User: The target is a universal stress protein from Flavobacteriaceae.

Target sequence: METKKVLIPTDFSVKSLELVRKTIEGSEKGALEIVLLHGVYLSNSITDLLFFSKTRMIKELQTDEFTEAINVLRNKYPIKLDSLHVDLITSKNKAYFMNYVEAARIDEIVVPQKDFLDFKKVKGFNTLPLFGACGIPCTYLDFEGQMEGTEMGKAQFANVFLTGIK

Starting minibinder: GRQQEIERLRAIMIELFSQMQVVDLMMQIAAKMVARAAREGDRERYAQDVALYRAIAAIFSTLSTQFKQARGRRRELEAQ

In silico complex, binder last:
């Protein structure tokens, strides 16, 4: 069985998990390993940095609703979803991100429409600008339907600029 | 097996790189503290801040060595 590792951004909302569902249901065959990625700001205090814990921060950011929704996804797709876990990145630096995706062996990145996620609600940073420059194939998801490959009178939409269709 | 070891090394590299980013920021902060102490002429604080910087830099060096070792081993296994 061929497994693909997909990076999907999250703001820890249950809504963000619709990206996971659409990705699973849009995938033709093979199992998926999914990394839910959130960007966090590091403190400017050495004391706070000494006690930084990625695991603790993930626990603090995951609501009961988010955790339950993850479990629902695992139960609904027991074969197609090989793994699903949350991870954090701590820098907006493009070189840092490229090293991360290489080490994590990311095969594909999912990019939602611009306002789908609310990173500020969870005091995170917007990770989306990092995705287009790293050389990993991006799949763009739009909840008004996929508009990839169309040249409508709305060509100035982010969908046209982000997809790089043809 | 070989594939399991490659995946273990990838996980180690991700963790080490995350730690290195945090420690690198600590070094930058400590370096600014050293510069401030020097500018203010506070010799005792300058000595303390230099010692702090050196301790943090030693931690970073250890992490960097471990990262390079994990990366090198992973690449050896992938080449087989």
């Amino acid at each position: 069985m061929e497994t693909k590792k997909v990076l999907i951004p999250t703001d820890f909302s249950v809504k963000s998990l619709e990206l996971v569902r659409k990705t699973i249901e849009g995938s033709e065959k093979g199992a998926l390993e999914i990394v839910l990625l959130h960007g966090v700001y590091l403190s400017n205090s050495i004391t706070d940095l000494l006690f930084f814990s990625k695991t603790r921060m993930i626990k603090e950011l995951q609501t009961d609703e988010f955790t339950e929704a993850i479990n629902v996804l695992r139960n609904k797709y027991p074969i197609k979803l090989d793994s699903l876990h949350v991870d954090l990145i701590t820098s907006k630096n493009k070189a840092y991100f490229m090293n991360y995706v290489e080490a994590a062996r990311i095969d594909e990145i999912v990019v939602p429409q611009k306002d789908f996620l609310d990173f500020k609600k969870v005091k995170g940073f917007n990770t989306l600008p990092l995705f287009g420059a790293c050389g990993i194939p991006c799949t763009y998801l739009d909840f008004e339907g996929q508009m990839e490959g169309t040249e409508m009178g709305k060509a100035q939409f982010a969908n046209v600029f982000l997809t790089g269709i043809k | 097996g070989r594939q399991q070891e490659i995946e273990r090394l990838r996980a180690i590299m991700i963790e080490l790189f995350s730690q290195m980013q945090v420690v690198d920021l600590m070094m930058q902060i400590a370096a600014k503290m050293v510069a401030r102490a020097a500018r203010e002429g506070d010799r005792e604080r300058y000595a303390q801040d230099v010692a702090l910087y050196r301790a943090i830099a030693a931690i970073f060096s250890t992490l960097s060595t471990q990262f390079k070792q994990a990366r090198g081993r992973r690449r050896e296994l992938e080449a087989q």

Reply: The structures discussed here are models, so every effect on binding is a prediction rather than a measurement.

User: What does the first trial, M26W+I29L, do to the binder?

Reply: The calculation strongly disfavors it. In the binder's first helix, Met26 lay against target Leu49 and Leu50, and Ile29 against Asn44 and Ile46. The variant has no reliable placement. Tryptophan may be too bulky here, though either substitution could be responsible.

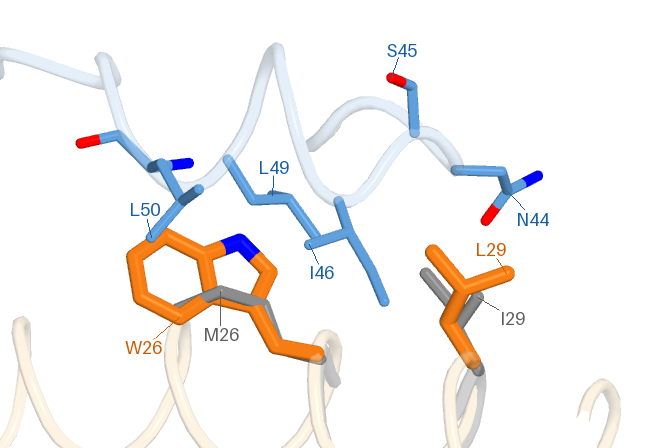
M26W+I29L overlaid on the earlier pose near target Ile46, Leu49 and Leu50, with old side chains gray, new ones orange and target residues blue. Dashes in these pictures mark polar contacts in a single prediction; the description keeps to bonds found in a majority of the models.

User: What about Q28R+S61E, one in each helix?

Reply: This pair is favored and becomes the baseline. Neither position touches the target consistently before or after, so the contacts leave the gain unexplained.

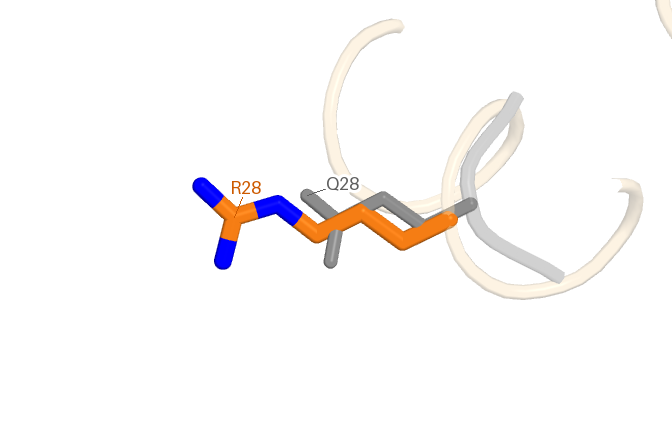
Q28R, with no target residue near enough to draw.

User: And V22A+L25I in the first helix?

Reply: It is disfavored. Val22 nestled against target Leu42, Leu49 and Phe52, which alanine no longer holds, while Ile25 trades Leu42 for Phe52. The binder shifts, making some new contacts but losing Arg10's hydrogen bonds to the target backbone. Lost hydrophobic packing at 22 is a plausible cause.

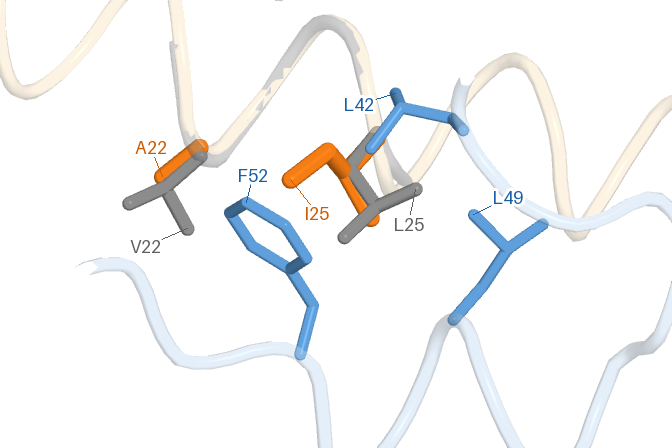
V22A+L25I near target Leu42, Leu49 and Phe52, with the old binder overlaid on the new pose.

User: How does E7L+A30G fare?

Reply: The calculation disfavors it. Leu7 gives up Glu7's salt bridge to target Arg105, while Gly30, like alanine, only grazes Ile46. Binder Arg75 gains a salt bridge to Glu102, but the lost pairing or glycine's helix-loosening tendency may outweigh that.

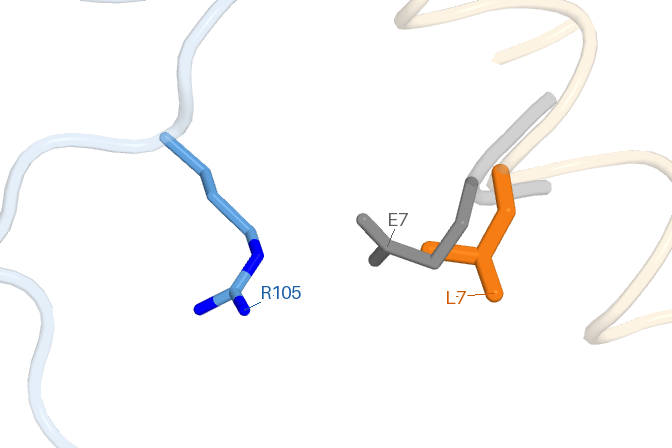
E7L beside target Arg105.

User: What happens with M26V+R74H?

Reply: It is heavily disfavored, with no dependable pose. It replaces both Met26, on the target's leucines, and second-helix Arg74, which paired with target Glu102. Valine is shorter and histidine mostly uncharged, so either could matter.

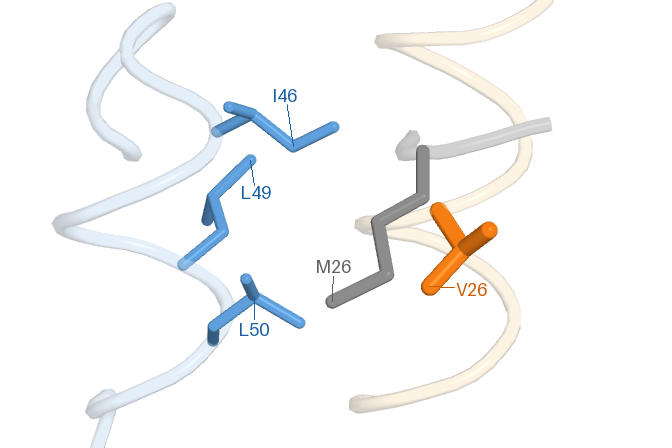
M26V near target Ile46, Leu49 and Leu50.

User: And A30L alone?

Reply: The calculation is indifferent, so the baseline stays. Leucine rests on target Ile46, which alanine only brushed, without evident benefit.

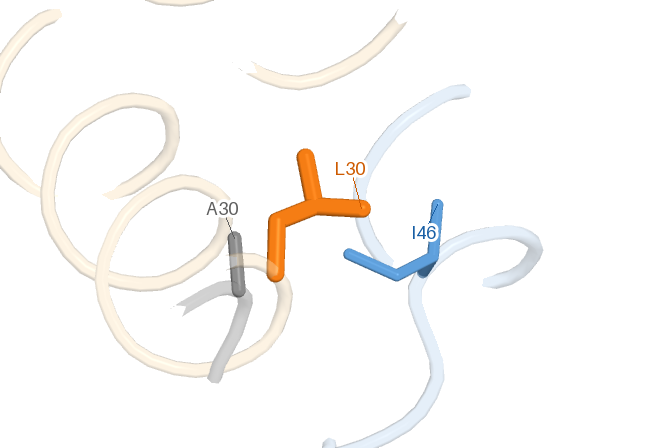
A30L beside target Ile46.

User: What about L25A+R43E?

Reply: It comes out about even and is not kept. Ala25 gives up most of Leu25's packing on target Leu42 and Leu49, and binder position 43 makes no lasting contact either way. Leu25's bulk therefore seems dispensable.

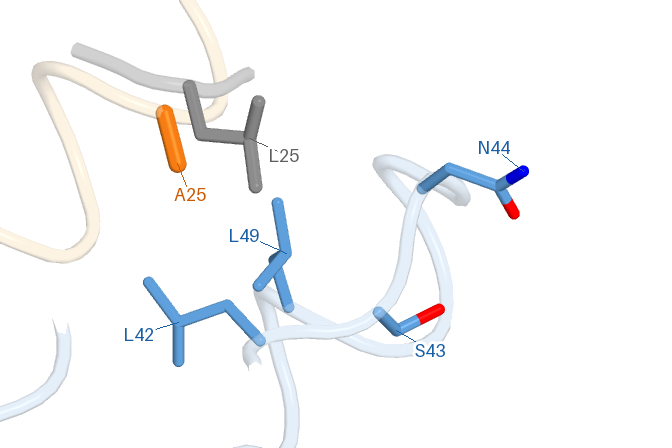
L25A near target Leu42 and Leu49.

User: How about S18D+M26L?

Reply: This pair is disfavored. Asp18 forms a salt bridge with target Lys54, which serine hardly reached, and the second helix gains contacts with Asn99 and Glu102. Leu26 keeps Leu49 but swaps Leu50 for Ile46. Branched leucine may fit less well than flexible methionine, though Asp18 could also carry a cost.

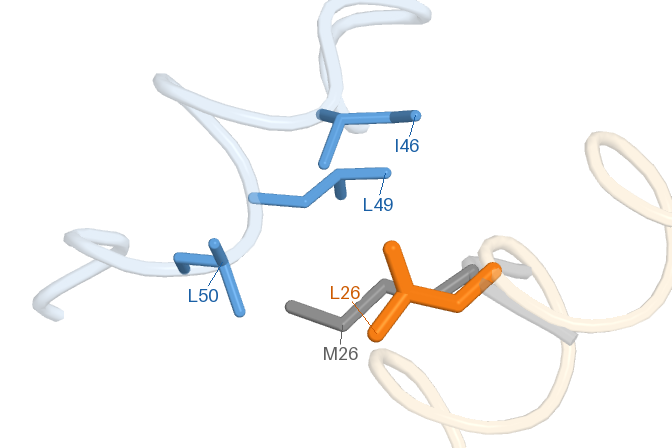
M26L near target Ile46, Leu49 and Leu50.

User: And M26E by itself?

Reply: The calculation disfavors it sharply, and no trustworthy pose emerges. This isolates position 26: a charge replacing methionine against target Leu49 and Leu50 is probably costly to bury.

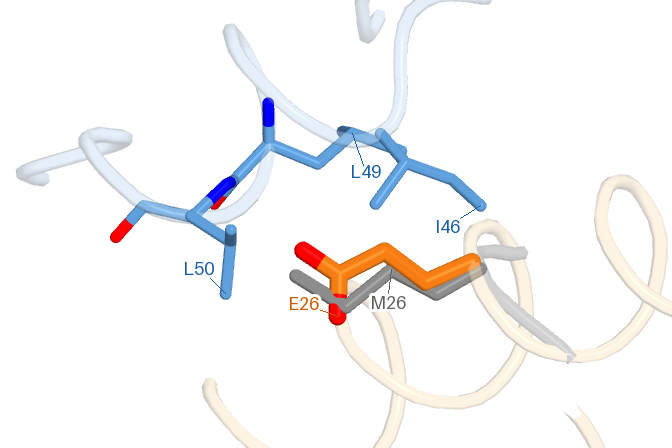
M26E overlaid on the earlier pose near target Ile46, Leu49 and Leu50.

User: What does F17W do in the first helix?

Reply: It is roughly neutral, and Phe17 stays. Phenylalanine lay against target Tyr96, Asn99 and Tyr100. Tryptophan drops Tyr100 but hydrogen-bonds to Tyr96's backbone, while binder Gln21 loses its bond to Thr90. These changes may cancel.

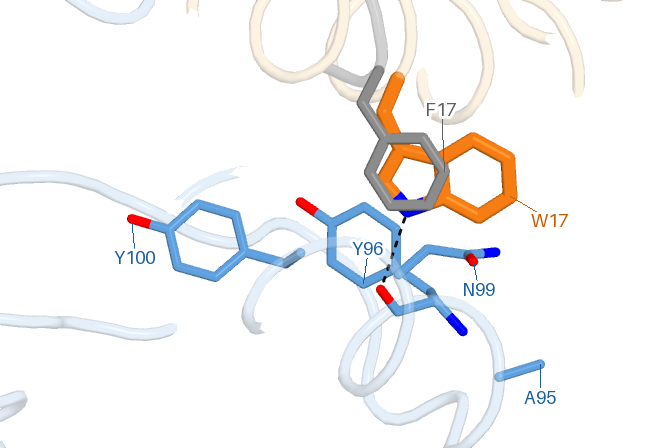
F17W near target Tyr96, Asn99 and Tyr100.

User: What about M13E+L25A?

Reply: The calculation favors it, and both substitutions enter the baseline. Glu13 leans on target Ala103 as methionine did, and Ala25 only skims Leu42 and Leu49. Elsewhere, binder Arg10, Ile29 and Phe67 gain packing on Ala103, Ser45 and Asn99, respectively. L25A was neutral alongside R43E, which hints at a role for Glu13, but it is not tested alone.

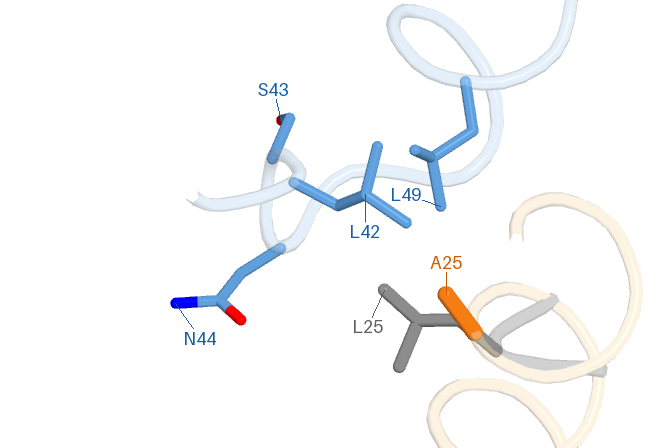
L25A beside target Leu42 and Leu49.

User: And V22F+R75Q?

Reply: It is disfavored by a wide margin. Phe22 keeps target Leu42 and Phe52 but exchanges Leu49 for Thr90, and Gln75 loses arginine's salt bridge to Glu102. The ring may be too large for valine's niche, though the lost charge could contribute.

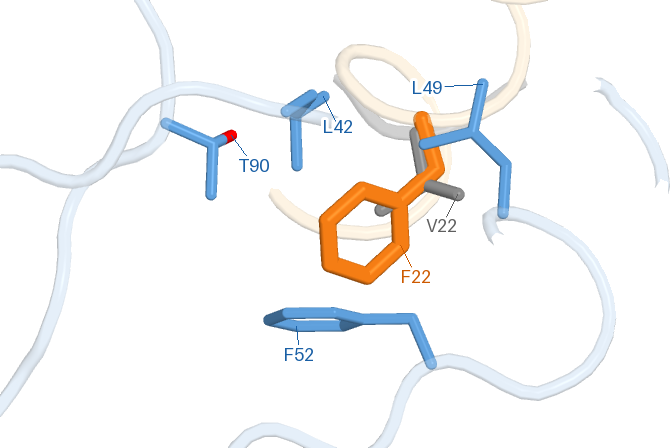
V22F near target Leu42, Leu49, Phe52 and Thr90.

User: How does F17N fare?

Reply: Strongly favored by the calculation, it becomes the baseline. Asparagine leaves target Tyr100 but still packs on Tyr96 and Asn99, hydrogen-bonding to Asn99 and to Tyr96's backbone. Binder Met20 now meets Tyr96, and Gln21 bonds to the backbone of target Thr90 and Ser91. Tryptophan also bonded to Tyr96 without a gain, so the advantage probably comes from a compact amide that adds the Asn99 bond and lets its neighbors settle in.

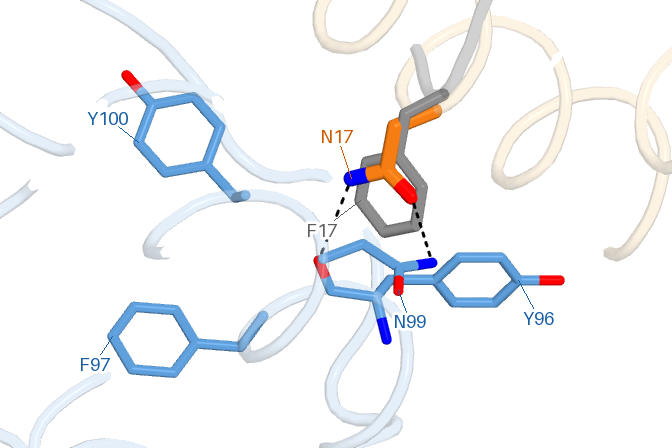
F17N near target Tyr96, Asn99 and Tyr100.

User: What about R71K in the second helix?

Reply: The calculation sees little difference, so Arg71 stays. Its hydrogen bond to target Asn99 gives way to lysine's salt bridge with Glu102, apparently an even trade.

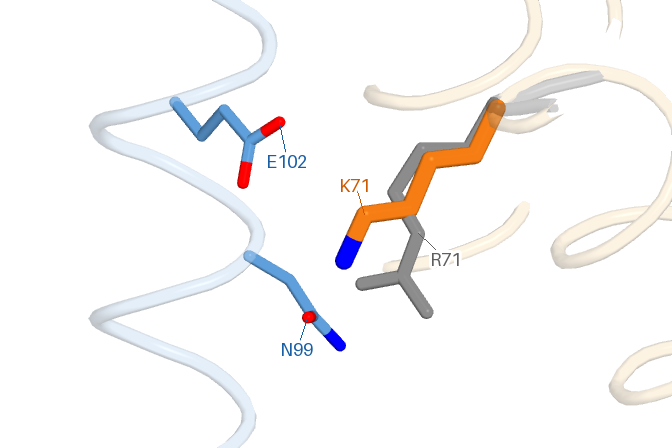
R71K near target Asn99 and Glu102.

User: And R10N+R75Y?

Reply: It is neither favored nor disfavored, and is not adopted. Asn10 still touches target Ala103 and Arg105, losing arginine's backbone bonds to Glu102 and Ala103 but also its like-charge proximity to Arg105. Tyr75 replaces the Glu102 salt bridge with packing and a hydrogen bond. Binder Glu78 pairs with Arg105, while Glu13 and Arg74 approach like charges on the target, so gains and losses may balance.

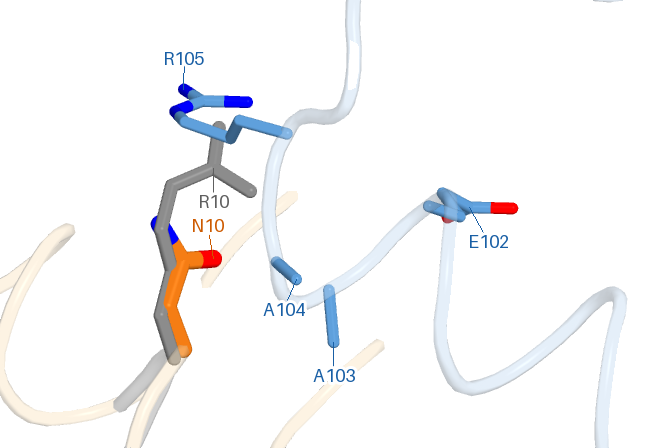
R10N near target Glu102, Ala103 and Arg105.

User: What does M20L do?

Reply: It leaves the calculation essentially unmoved, and Met20 remains. Leucine scarcely reaches target Tyr96, where methionine rested, suggesting that this contact is minor.

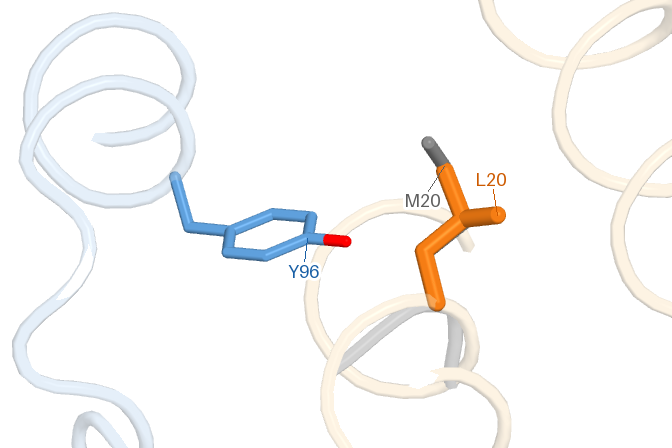
M20L beside target Tyr96.

User: How about N17M+Q21L?

Reply: The calculation disfavors it. Met17 packs on target Tyr96, Asn99 and Tyr100, and Leu21 on Ser91 and Tyr96, but neither can make the amides' hydrogen bonds. Binder Met20 and Asp24 also lose Tyr96, although Ala25 gains Leu49. Hydrophobic contact seems a poor replacement for this polar network.

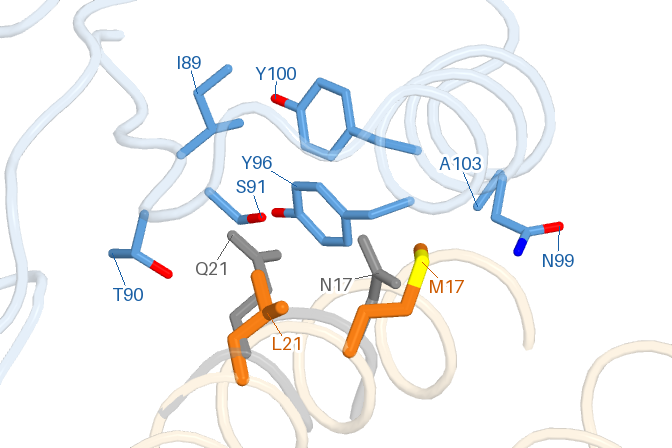
N17M+Q21L near target Thr90, Ser91, Tyr96 and Asn99.

User: Which design is best overall?

Reply: The one carrying M13E+F17N+L25A+Q28R+S61E. It is strongly favored over the start, and its interface is predicted with confidence.

Its sequence is: GRQQEIERLRAIEIELNSQMQVVDAMMRIAAKMVARAAREGDRERYAQDVALYRAIAAIFETLSTQFKQARGRRRELEAQ

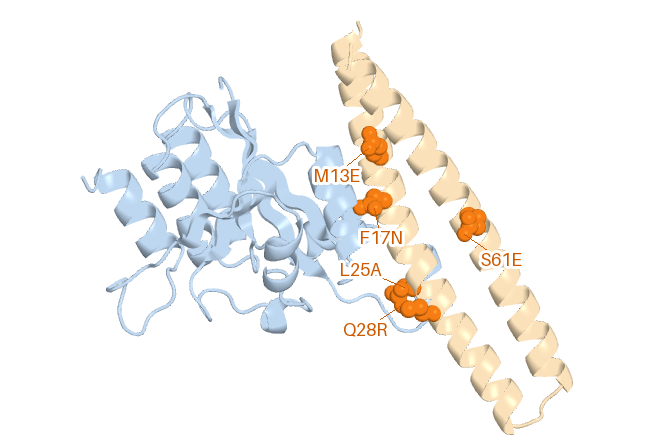
The final complex, with the target pale blue, the binder pale orange and side chains that differ from the start as orange spheres.

User: What does this target want from a binder?

Reply: The predictions favor a first helix that spans a hydrophobic patch and a polar one. Against target Leu42, Ile46, Leu49, Leu50 and Phe52, they favor compact Val22 and flexible Met26, with Ile29 alongside. Every variant altering 22 or 26 is disfavored, though only M26E is tested alone. Position 25 can be small, and extra bulk at 30 adds no predicted benefit.

Around target Thr90, Ser91, Tyr96 and Asn99, they favor hydrogen-bonding amides: Asn17, the clearest single gain, with Gln21 and nearby Asp24.

Near target Glu102 and Ala103, binder Arg10, Glu13, Ile14, Arg71, Arg74 and Arg75 complete the interface, with some polar replacements tolerated at 10, 71 and 75. The predictions argue against a charge at 26, against making 17 and 21 both hydrophobic and, less firmly, against resizing 22 or combining the loss of Glu7 with a glycine at 30.